Sequence changes in a minibinder designed against a DUF2147 protein

The target was a DUF2147 domain-containing protein from a Bacteroidales bacterium, possibly represented here by a single domain.

Target sequence: MKLKCISRLLSAALTLVLALPYITYGQDLPENEILGFWVDERGETRSEFYRNEDGTFCAKVLWHVDPKKQDRINLVFIKGMHYNASDNTWTTSYMYSPDHRLTARGTLWIKDGVLYVKGRKFGISATRRFFRAE

Starting binder, 82 residues: EEEEEEEEDIDLNEDNIEKLTAQLKKLERRFEKYLKKAAAKAYHGAPESQLKKLIDLTPFFKNIIKFLKKRLKKMKKKKKKQ

A model of the two together, with the target as the first chain:
């Protein structure tokens, strides 16, 4: 008779112990917000932003709307990109433009879910917008 | 003697008409200097690979100058209507 009461108490205690591991403090790292798939605001390219094996961020073209530009698929156009926590930006010295056959310095940031991509070369800068895709 | 100016980037997204006008003049001056450099290298027999790099940058400058001129025209029309 007393053994049945002890078994119920042990079952309740075990349930409490198993519930404790579900209290987790989880955050997505801010630097990882850039990861995933993005389409430029004109709908011309779909790109993947990913983390390279060396820990830097990279980006490659997955799709291009122009049938004459299919040689750009799998082109890695951003290399060696690093996150800067002080201003919540990503920067790189390698951002390649196949249209101009030029490498530019890139500064990237996300605001209200929109990725801004600023390129700078020869003292000239321009900013383009990218929208998250699936 | 060419005096070193305070170098500001030419920002293609600039919204101030007076600033963008000054930036366009600066860009046109840079392009002219670039063409003079390319002509001098060609006259002195620079390797074809060097000349090709310089020639390939000509459309880049021309396209940006054309874009800025078009954008300035739009901005001046907007300001005149206000």
């Amino acid at each position: 008779m007393k053994l049945k009461c002890i078994s119920r108490l042990l079952s309740a205690a075990l349930t409490l112990v198993l519930a404790l591991p579900y209290i987790t403090y989880g955050q997505d790292l801010p630097e990882n917000e850039i990861l995933g798939f993005w389409v430029d605001e004109r709908g011309e390219t779909r790109s993947e932003f990913y983390r390279n094996e060396d820990g830097t961020f990279c980006a490659k073209v997955l799709w291009h709307v122009d049938p004459k530009k299919q040689d750009r698929i799998n082109l890695v156009f951003i290399k060696g990109m690093h996150y800067n926590a002080s201003d919540n930006t990503w920067t790189t010295s390698y951002m390649y433009s196949p249209d101009h056959r030029l490498t530019a310095r890139g500064t990237l940031w996300i605001k209200d879910g929109v990725l801004y991509v600023k390129g700078r070369k020869f003292g000239i800068s321009a900013t383009r917008r990218f929208f998250r895709a699936e | 003697e060419e005096e070193e100016e305070e170098e500001e980037d030419i920002d293609l997204n600039e919204d101030n008409i007076e600033k963008l006008t000054a930036q366009l003049k600066k860009l046109e001056r840079r392009f002219e200097k670039y063409l003079k450099k390319a002509a001098a290298k060609a006259y002195h027999g620079a390797p074809e690979s060097q000349l090709k790099k310089l020639i390939d940058l000509t459309p880049f400058f021309k396209n940006i100058i054309k874009f800025l001129k078009k954008r300035l025209k739009k901005m001046k029309k907007k300001k005149k209507k206000q």

The target site comprised strand residues Arg101, Leu102, Lys118, Arg120, Lys121 and Ile124 through Arg129, together with loop residues Glu41, Arg42, Asp99, His100, Phe122 and Gly123. All structures and binding effects described here were computed, and none was measured. Each mutant was made from the best design so far, called the template, and compared with it.

Mutant 1 combined p.Leu57Met and p.Leu68Tyr in the binder's second helix. The starting design had no reliable pose, so neither leucine had assignable contacts. Predicted affinity increased, and the mutant became the template. Met57 lay against target Phe122, while Tyr68 rested on target His100 and hydrogen-bonded to it. Flexible methionine fits well against aromatic rings and tyrosine offers both a ring and a hydroxyl, so either could have helped settle the helix.

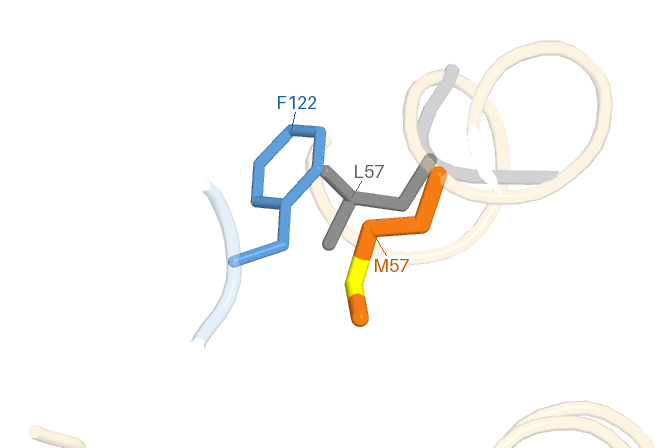
The p.Leu57Met change beside target Phe122, with the old side chain gray, the new one orange and target residues blue. Only one of the repeated predictions is pictured each time, with dashes for its possible hydrogen bonds; a bond that most other predictions lack is treated as absent in the text.

Mutant 2 carried p.Glu1Tyr and p.Asp15Pro in the binder's N-terminal loop, where Glu1 had no lasting target contact and Asp15 grazed target Arg42. It was a poorer predicted binder and was discarded. No dependable pose emerged, possibly because proline constrained the backbone and removed a negative charge near the arginine.

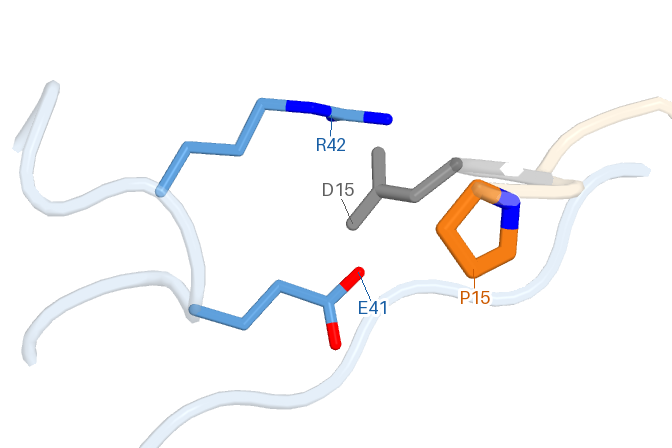
The p.Asp15Pro change with target Glu41 and Arg42.

Mutant 3 lengthened loop side chains through p.Asp9Glu and p.Asp11Glu. Asp9 had touched target Gly123 and formed a salt bridge with Arg120, whereas Asp11 only brushed target Ser125, Ala126 and Thr127. The pair was predicted to boost binding and was carried forward. Glu9 formed salt bridges with target Lys118 and Arg120 and hydrogen-bonded to Ser125. Glu11 hydrogen-bonded to target Thr127, although binder Asn13 lost its bond to that residue's backbone. Glutamate's extra methylene probably brought the same charge within reach of more partners.

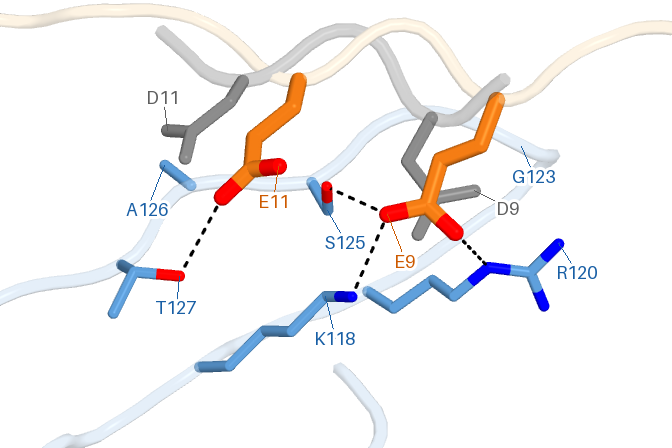
The p.Asp9Glu and p.Asp11Glu changes with target Lys118, Arg120, Ser125 and Thr127.

In mutant 4, p.Ile10Leu accompanied p.Phe67Arg. Loop residue Ile10 had touched target Ile124 and made backbone-to-backbone hydrogen bonds with Gly123 and Ser125; Phe67, in the second helix, had lain against target Asp99 and His100. Predicted affinity was essentially unchanged, and the template stood. Leu10 preserved the isoleucine's contacts. Arg67 gave up target His100 but formed a salt bridge with Asp99, apparently an even trade.

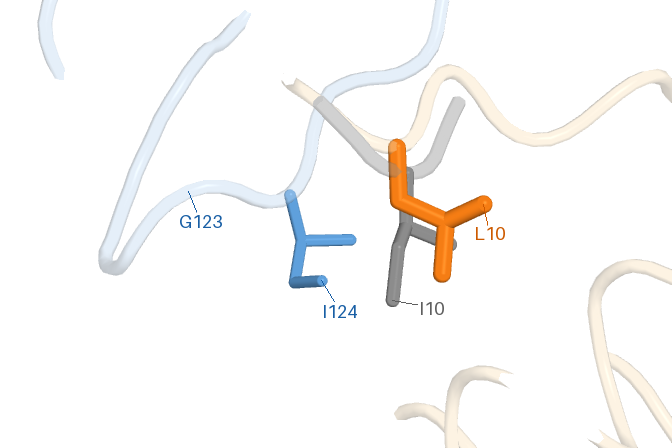
The p.Ile10Leu change with target Gly123 and Ile124.

Mutant 5 introduced p.Leu12Val in the loop and p.Asn63Lys and p.Lys74Glu in the second helix. Leu12 had touched target Ile124 and paired with the Ser125 backbone, Asn63 had hydrogen-bonded to the target His100 backbone, and Lys74 had no persistent partner. This was a better predicted binder and replaced the template. Val12 kept the backbone bond, while binder Ile64 took up contact with target Ile124. Lys63 hydrogen-bonded to the target Arg101 backbone and lay along Leu102; Glu74 made no stable contact. Valine's preference for extended backbones, lysine's reach or added negative charge facing a basic site might each have contributed.

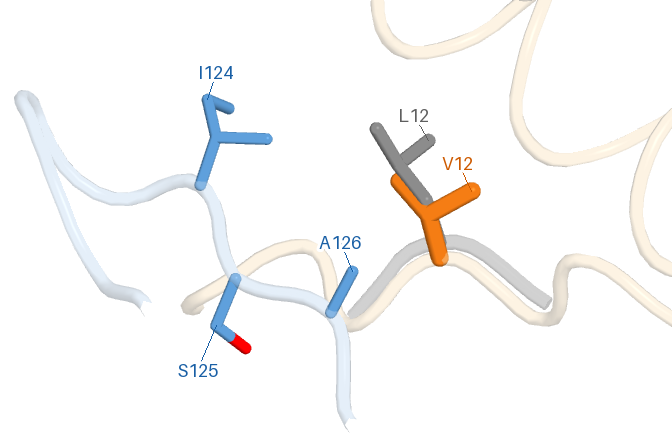
The p.Leu12Val change with target Ile124, Ser125 and Ala126.

Mutant 6 paired p.Asp15Lys with p.Lys78Met. Asp15 by then formed salt bridges with target Arg42 and Arg129, despite lying near the like-charged Glu41, and second-helix Lys78 had no regular contact. Predicted affinity decreased sharply, and the mutant was dropped. It could not be placed reliably, plausibly because Lys15 turned attraction to the arginines into repulsion.

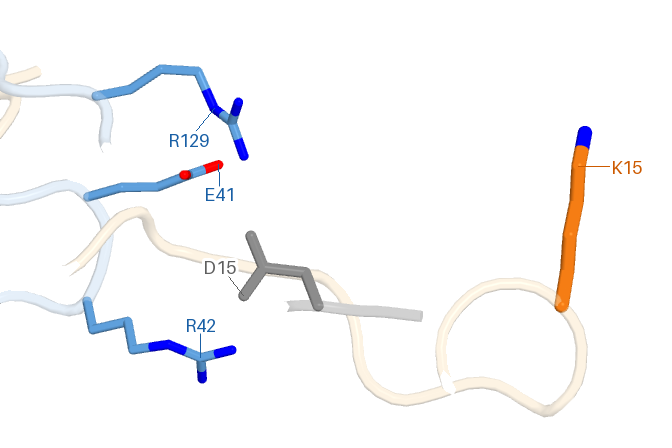
The p.Asp15Lys change with target Glu41, Arg42 and Arg129.

Mutant 7 altered the second helix with p.Leu51Val, p.Lys53Arg and p.Phe67Gly. Leu51 had no consistent partner, Lys53 skimmed target Phe122, and Phe67 rested against target Asp99 and His100. The changes were predicted to diminish binding greatly and were not retained. Val51 and Arg53 made no lasting contacts, Gly67 scarcely reached target His100, and binder Tyr68 lost its hydrogen bond there. Binder Glu14 and Arg71 gained contacts with target Arg42. Glycine removes the ring and tends to destabilize helices, which may explain part of the loss.

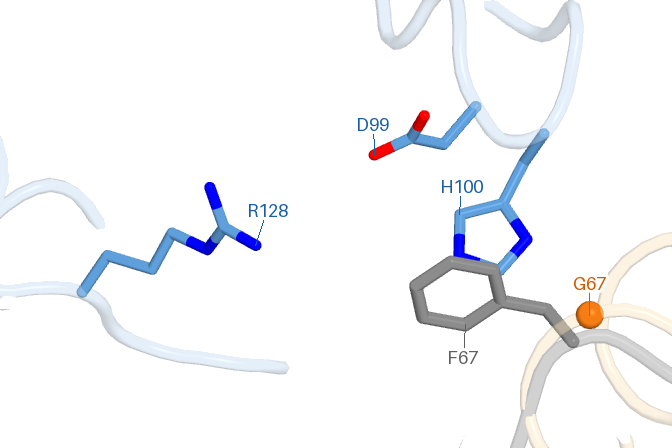
The p.Phe67Gly change with target Asp99, His100 and Arg128.

Mutant 8 carried p.Phe60Ala and p.Phe61Tyr in the same helix. Phe60 had nestled among target Leu102, Lys121, Phe122 and Ile124, and Phe61 had touched Ile124. Predicted binding stayed about level, leaving the template in place. Ala60 retained only target Leu102 and Phe122, while Tyr61 kept Ile124 and hydrogen-bonded to the Phe122 backbone. That bond, with a new one from binder Arg30 to the target Gly123 backbone, may have offset the missing ring.

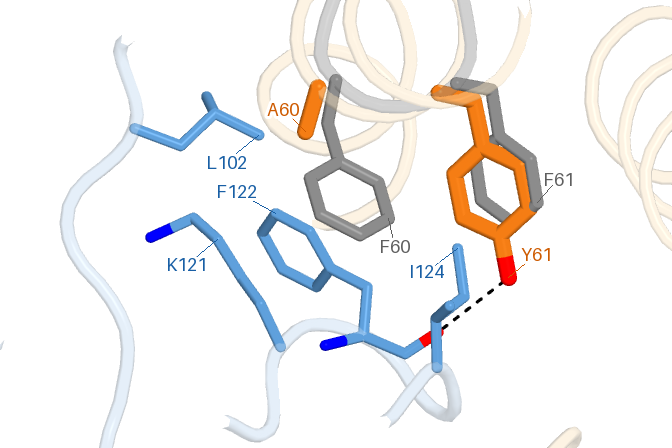
The p.Phe60Ala and p.Phe61Tyr changes with target Leu102, Lys121, Phe122 and Ile124.

Mutant 9 combined p.Phe60Ala and p.Phe67Gly, removing the rings that met the target's Leu102/Phe122/Ile124 patch and Asp99/His100 loop, respectively. Predicted affinity decreased, so the template was kept. Ala60 again reached only target Leu102 and Phe122, Gly67 merely grazed the loop, and binder Lys63 and Tyr68 lost their hydrogen bonds. New packing by binder Ile64 apparently did not compensate. The decline was smaller than in mutant 7, suggesting that the cost of Gly67 depended on the accompanying changes.

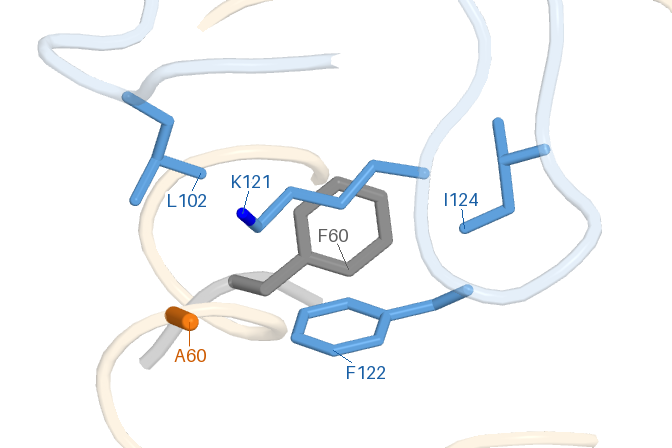
The p.Phe60Ala change with target Leu102, Lys121, Phe122 and Ile124.

Mutant 10 comprised p.Val12Ile, p.Phe61Asn and p.Tyr68Asp. The original residues had engaged the target's Ser125 backbone, Ile124 and His100, respectively. It was a far poorer predicted binder and was set aside. No credible pose was found. Exchanging aromatic rings for short polar groups seemed a likelier cause than the conservative change at position 12.

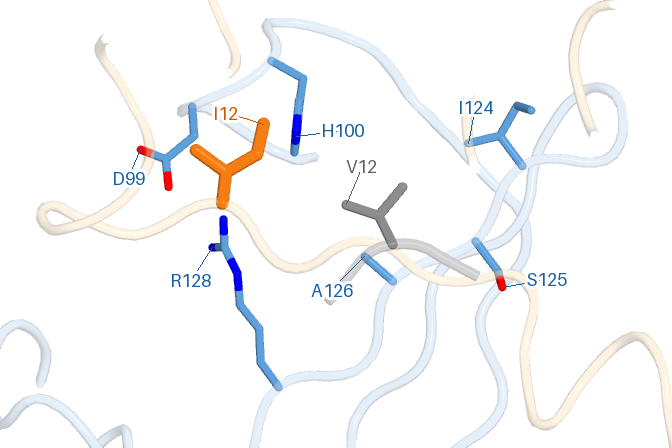
The p.Val12Ile change with target Ile124, Ser125 and Ala126.

Mutant 11 made p.Glu4Asp in the loop and p.Ser49Lys in the second helix, where neither residue had steadily touched the target. The pair was predicted to diminish binding and was not adopted. The new residues also lacked stable contacts, yet binder Lys63 and Tyr68 lost their hydrogen bonds and Phe67 left target Asp99. The contacts did not explain how these effects arose.

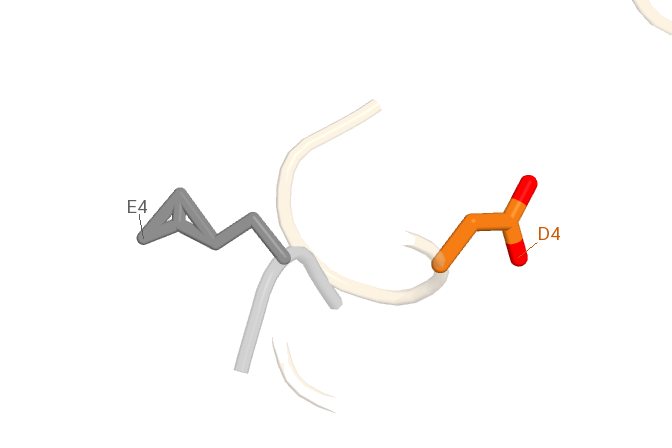
The p.Glu4Asp change, with no target residue near enough to be drawn.

Mutant 12 joined p.Glu14Arg with p.Arg30Trp. Loop residue Glu14 had lain against target Ala126 and formed a salt bridge with Arg128; Arg30, in the first helix, had lightly touched target Gly123 and Ile124. Predicted affinity decreased steeply, and the template remained. The pose became uncertain. Charge reversal beside target Arg128 was a plausible cause, as was crowding by tryptophan.

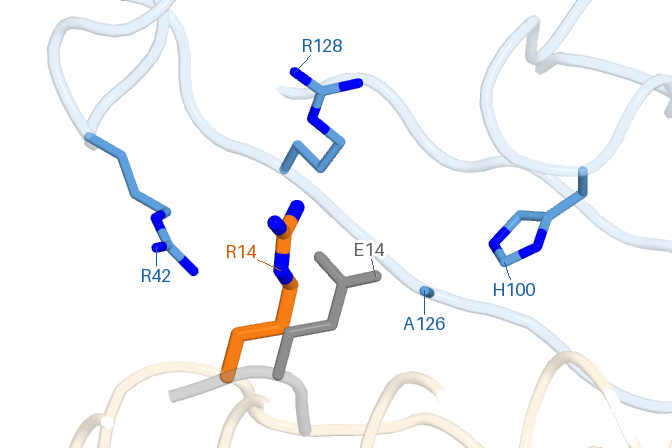
The p.Glu14Arg change with target Arg42, His100, Ala126 and Arg128.

Mutant 13 coupled p.Glu4Asp, at a position without a regular partner, with p.Lys53Arg, where lysine had skimmed target Phe122. Predicted binding was much the same, and neither change was kept. Asp4 stayed disengaged, while Arg53 settled against target Phe122 without evident benefit. This tolerance suggested that their companion changes mattered more in mutants 7 and 11.

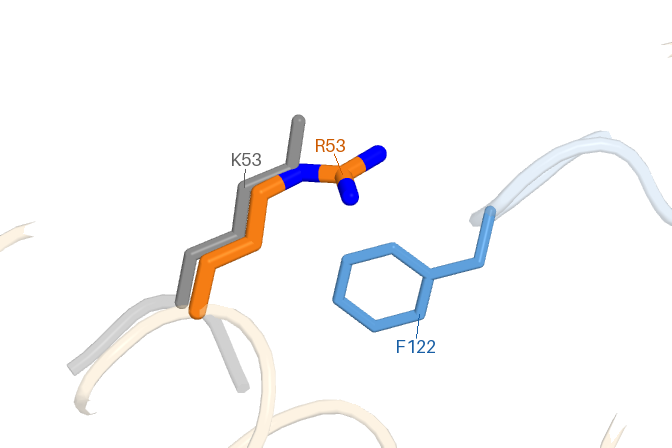
The p.Lys53Arg change with target Phe122.

Mutant 14 contained p.Glu11Ser, p.Glu14Asp and p.Arg30Gln. In this template Glu11 only brushed target Ser125 and Thr127, Glu14 touched target Ala126 and paired with Arg128, and Arg30 grazed target Gly123 and Ile124. The combination was predicted to diminish binding severely and was abandoned. No reliable pose remained. Aspartate may have been too short for the salt bridge, although the other changes could also have been responsible.

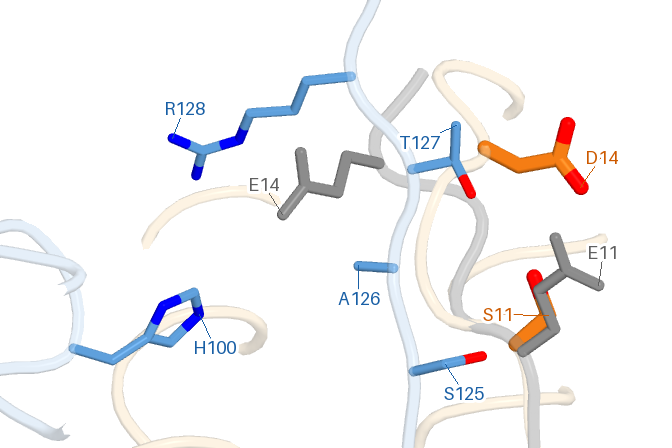
The p.Glu14Asp and p.Glu11Ser changes with target Ser125, Ala126, Thr127 and Arg128.

Mutant 15 combined p.Glu4Asp with p.Thr21Ala in the first helix; neither original residue had a lasting target contact. Predicted affinity hardly differed, and the template was retained. Both replacements also stayed clear of the target, consistent with positions that contributed little.

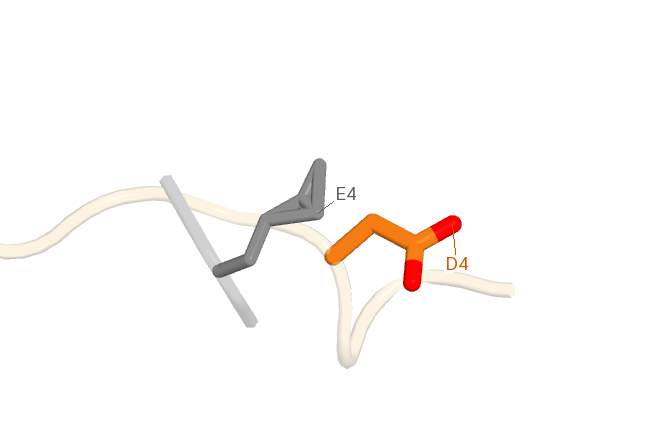
The p.Glu4Asp change, shown without target residues because none lies close by.

Mutant 16 carried p.Lys53Gln and p.Phe60Gln. Lys53 had skimmed target Phe122, and Phe60 had contacted target Leu102, Lys121, Phe122 and Ile124. It was a much poorer predicted binder and was discarded. Gln53 had no stable contact and Gln60 kept only target Phe122. Binder Asp15 lost its salt bridge with target Arg42, and Lys63 its backbone bond. Since alanine at position 60 was tolerated alongside Tyr61, a polar amide in this greasy patch may have been more disruptive than lost bulk alone.

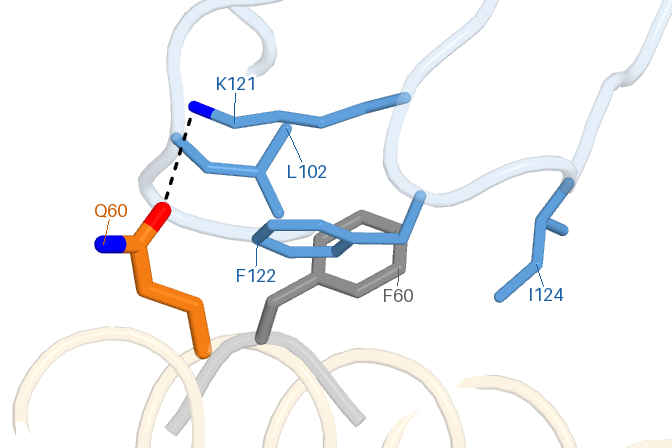
The p.Phe60Gln change with target Leu102, Lys121, Phe122 and Ile124.

The best design was mutant 5, a far better predicted binder than the start, with a confidently modelled interface. It carried p.Asp9Glu, p.Asp11Glu, p.Leu12Val, p.Leu57Met, p.Asn63Lys, p.Leu68Tyr and p.Lys74Glu.

Final sequence: EEEEEEEEEIEVNEDNIEKLTAQLKKLERRFEKYLKKAAAKAYHGAPESQLKKLIDMTPFFKKIIKFYKKRLKEMKKKKKKQ

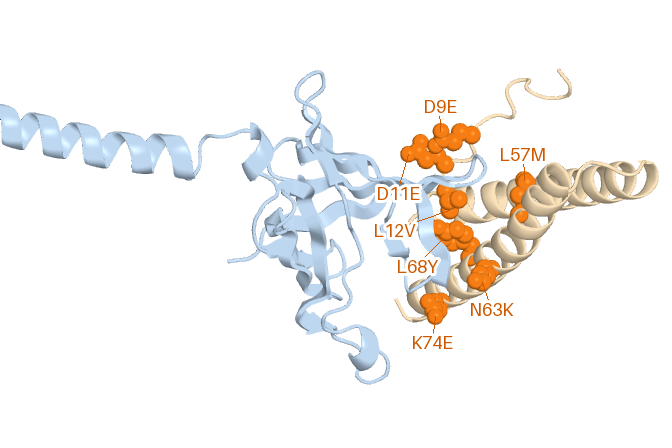
The final complex, with the target pale blue, the binder pale orange and side chains differing from the start as orange spheres.

Although no change was tested singly, the predictions favored an acidic binder loop running along the target strand. Glu9 met target Lys118 and Arg120, Glu14 met Arg128, and Asp15 met Arg42 and Arg129, while the backbones of binder residues 10 and 12 paired with target Gly123 and Ser125. They also favored nonpolar side chains at binder positions 10, 27, 57, 60, 61 and 64 to cover target Leu102, Phe122 and Ile124, with tyrosine tolerated at 61 alongside alanine at 60. Near target Asp99 to Leu102, the preferred arrangement was binder Lys63, Tyr68 and either phenylalanine or arginine at 67. The predictions argued against positive charge at binder positions 14 or 15, proline at 15, shortened side chains at 11 and 14, glycine at 67, and polar, nonaromatic replacements for the rings at 60, 61 and 68.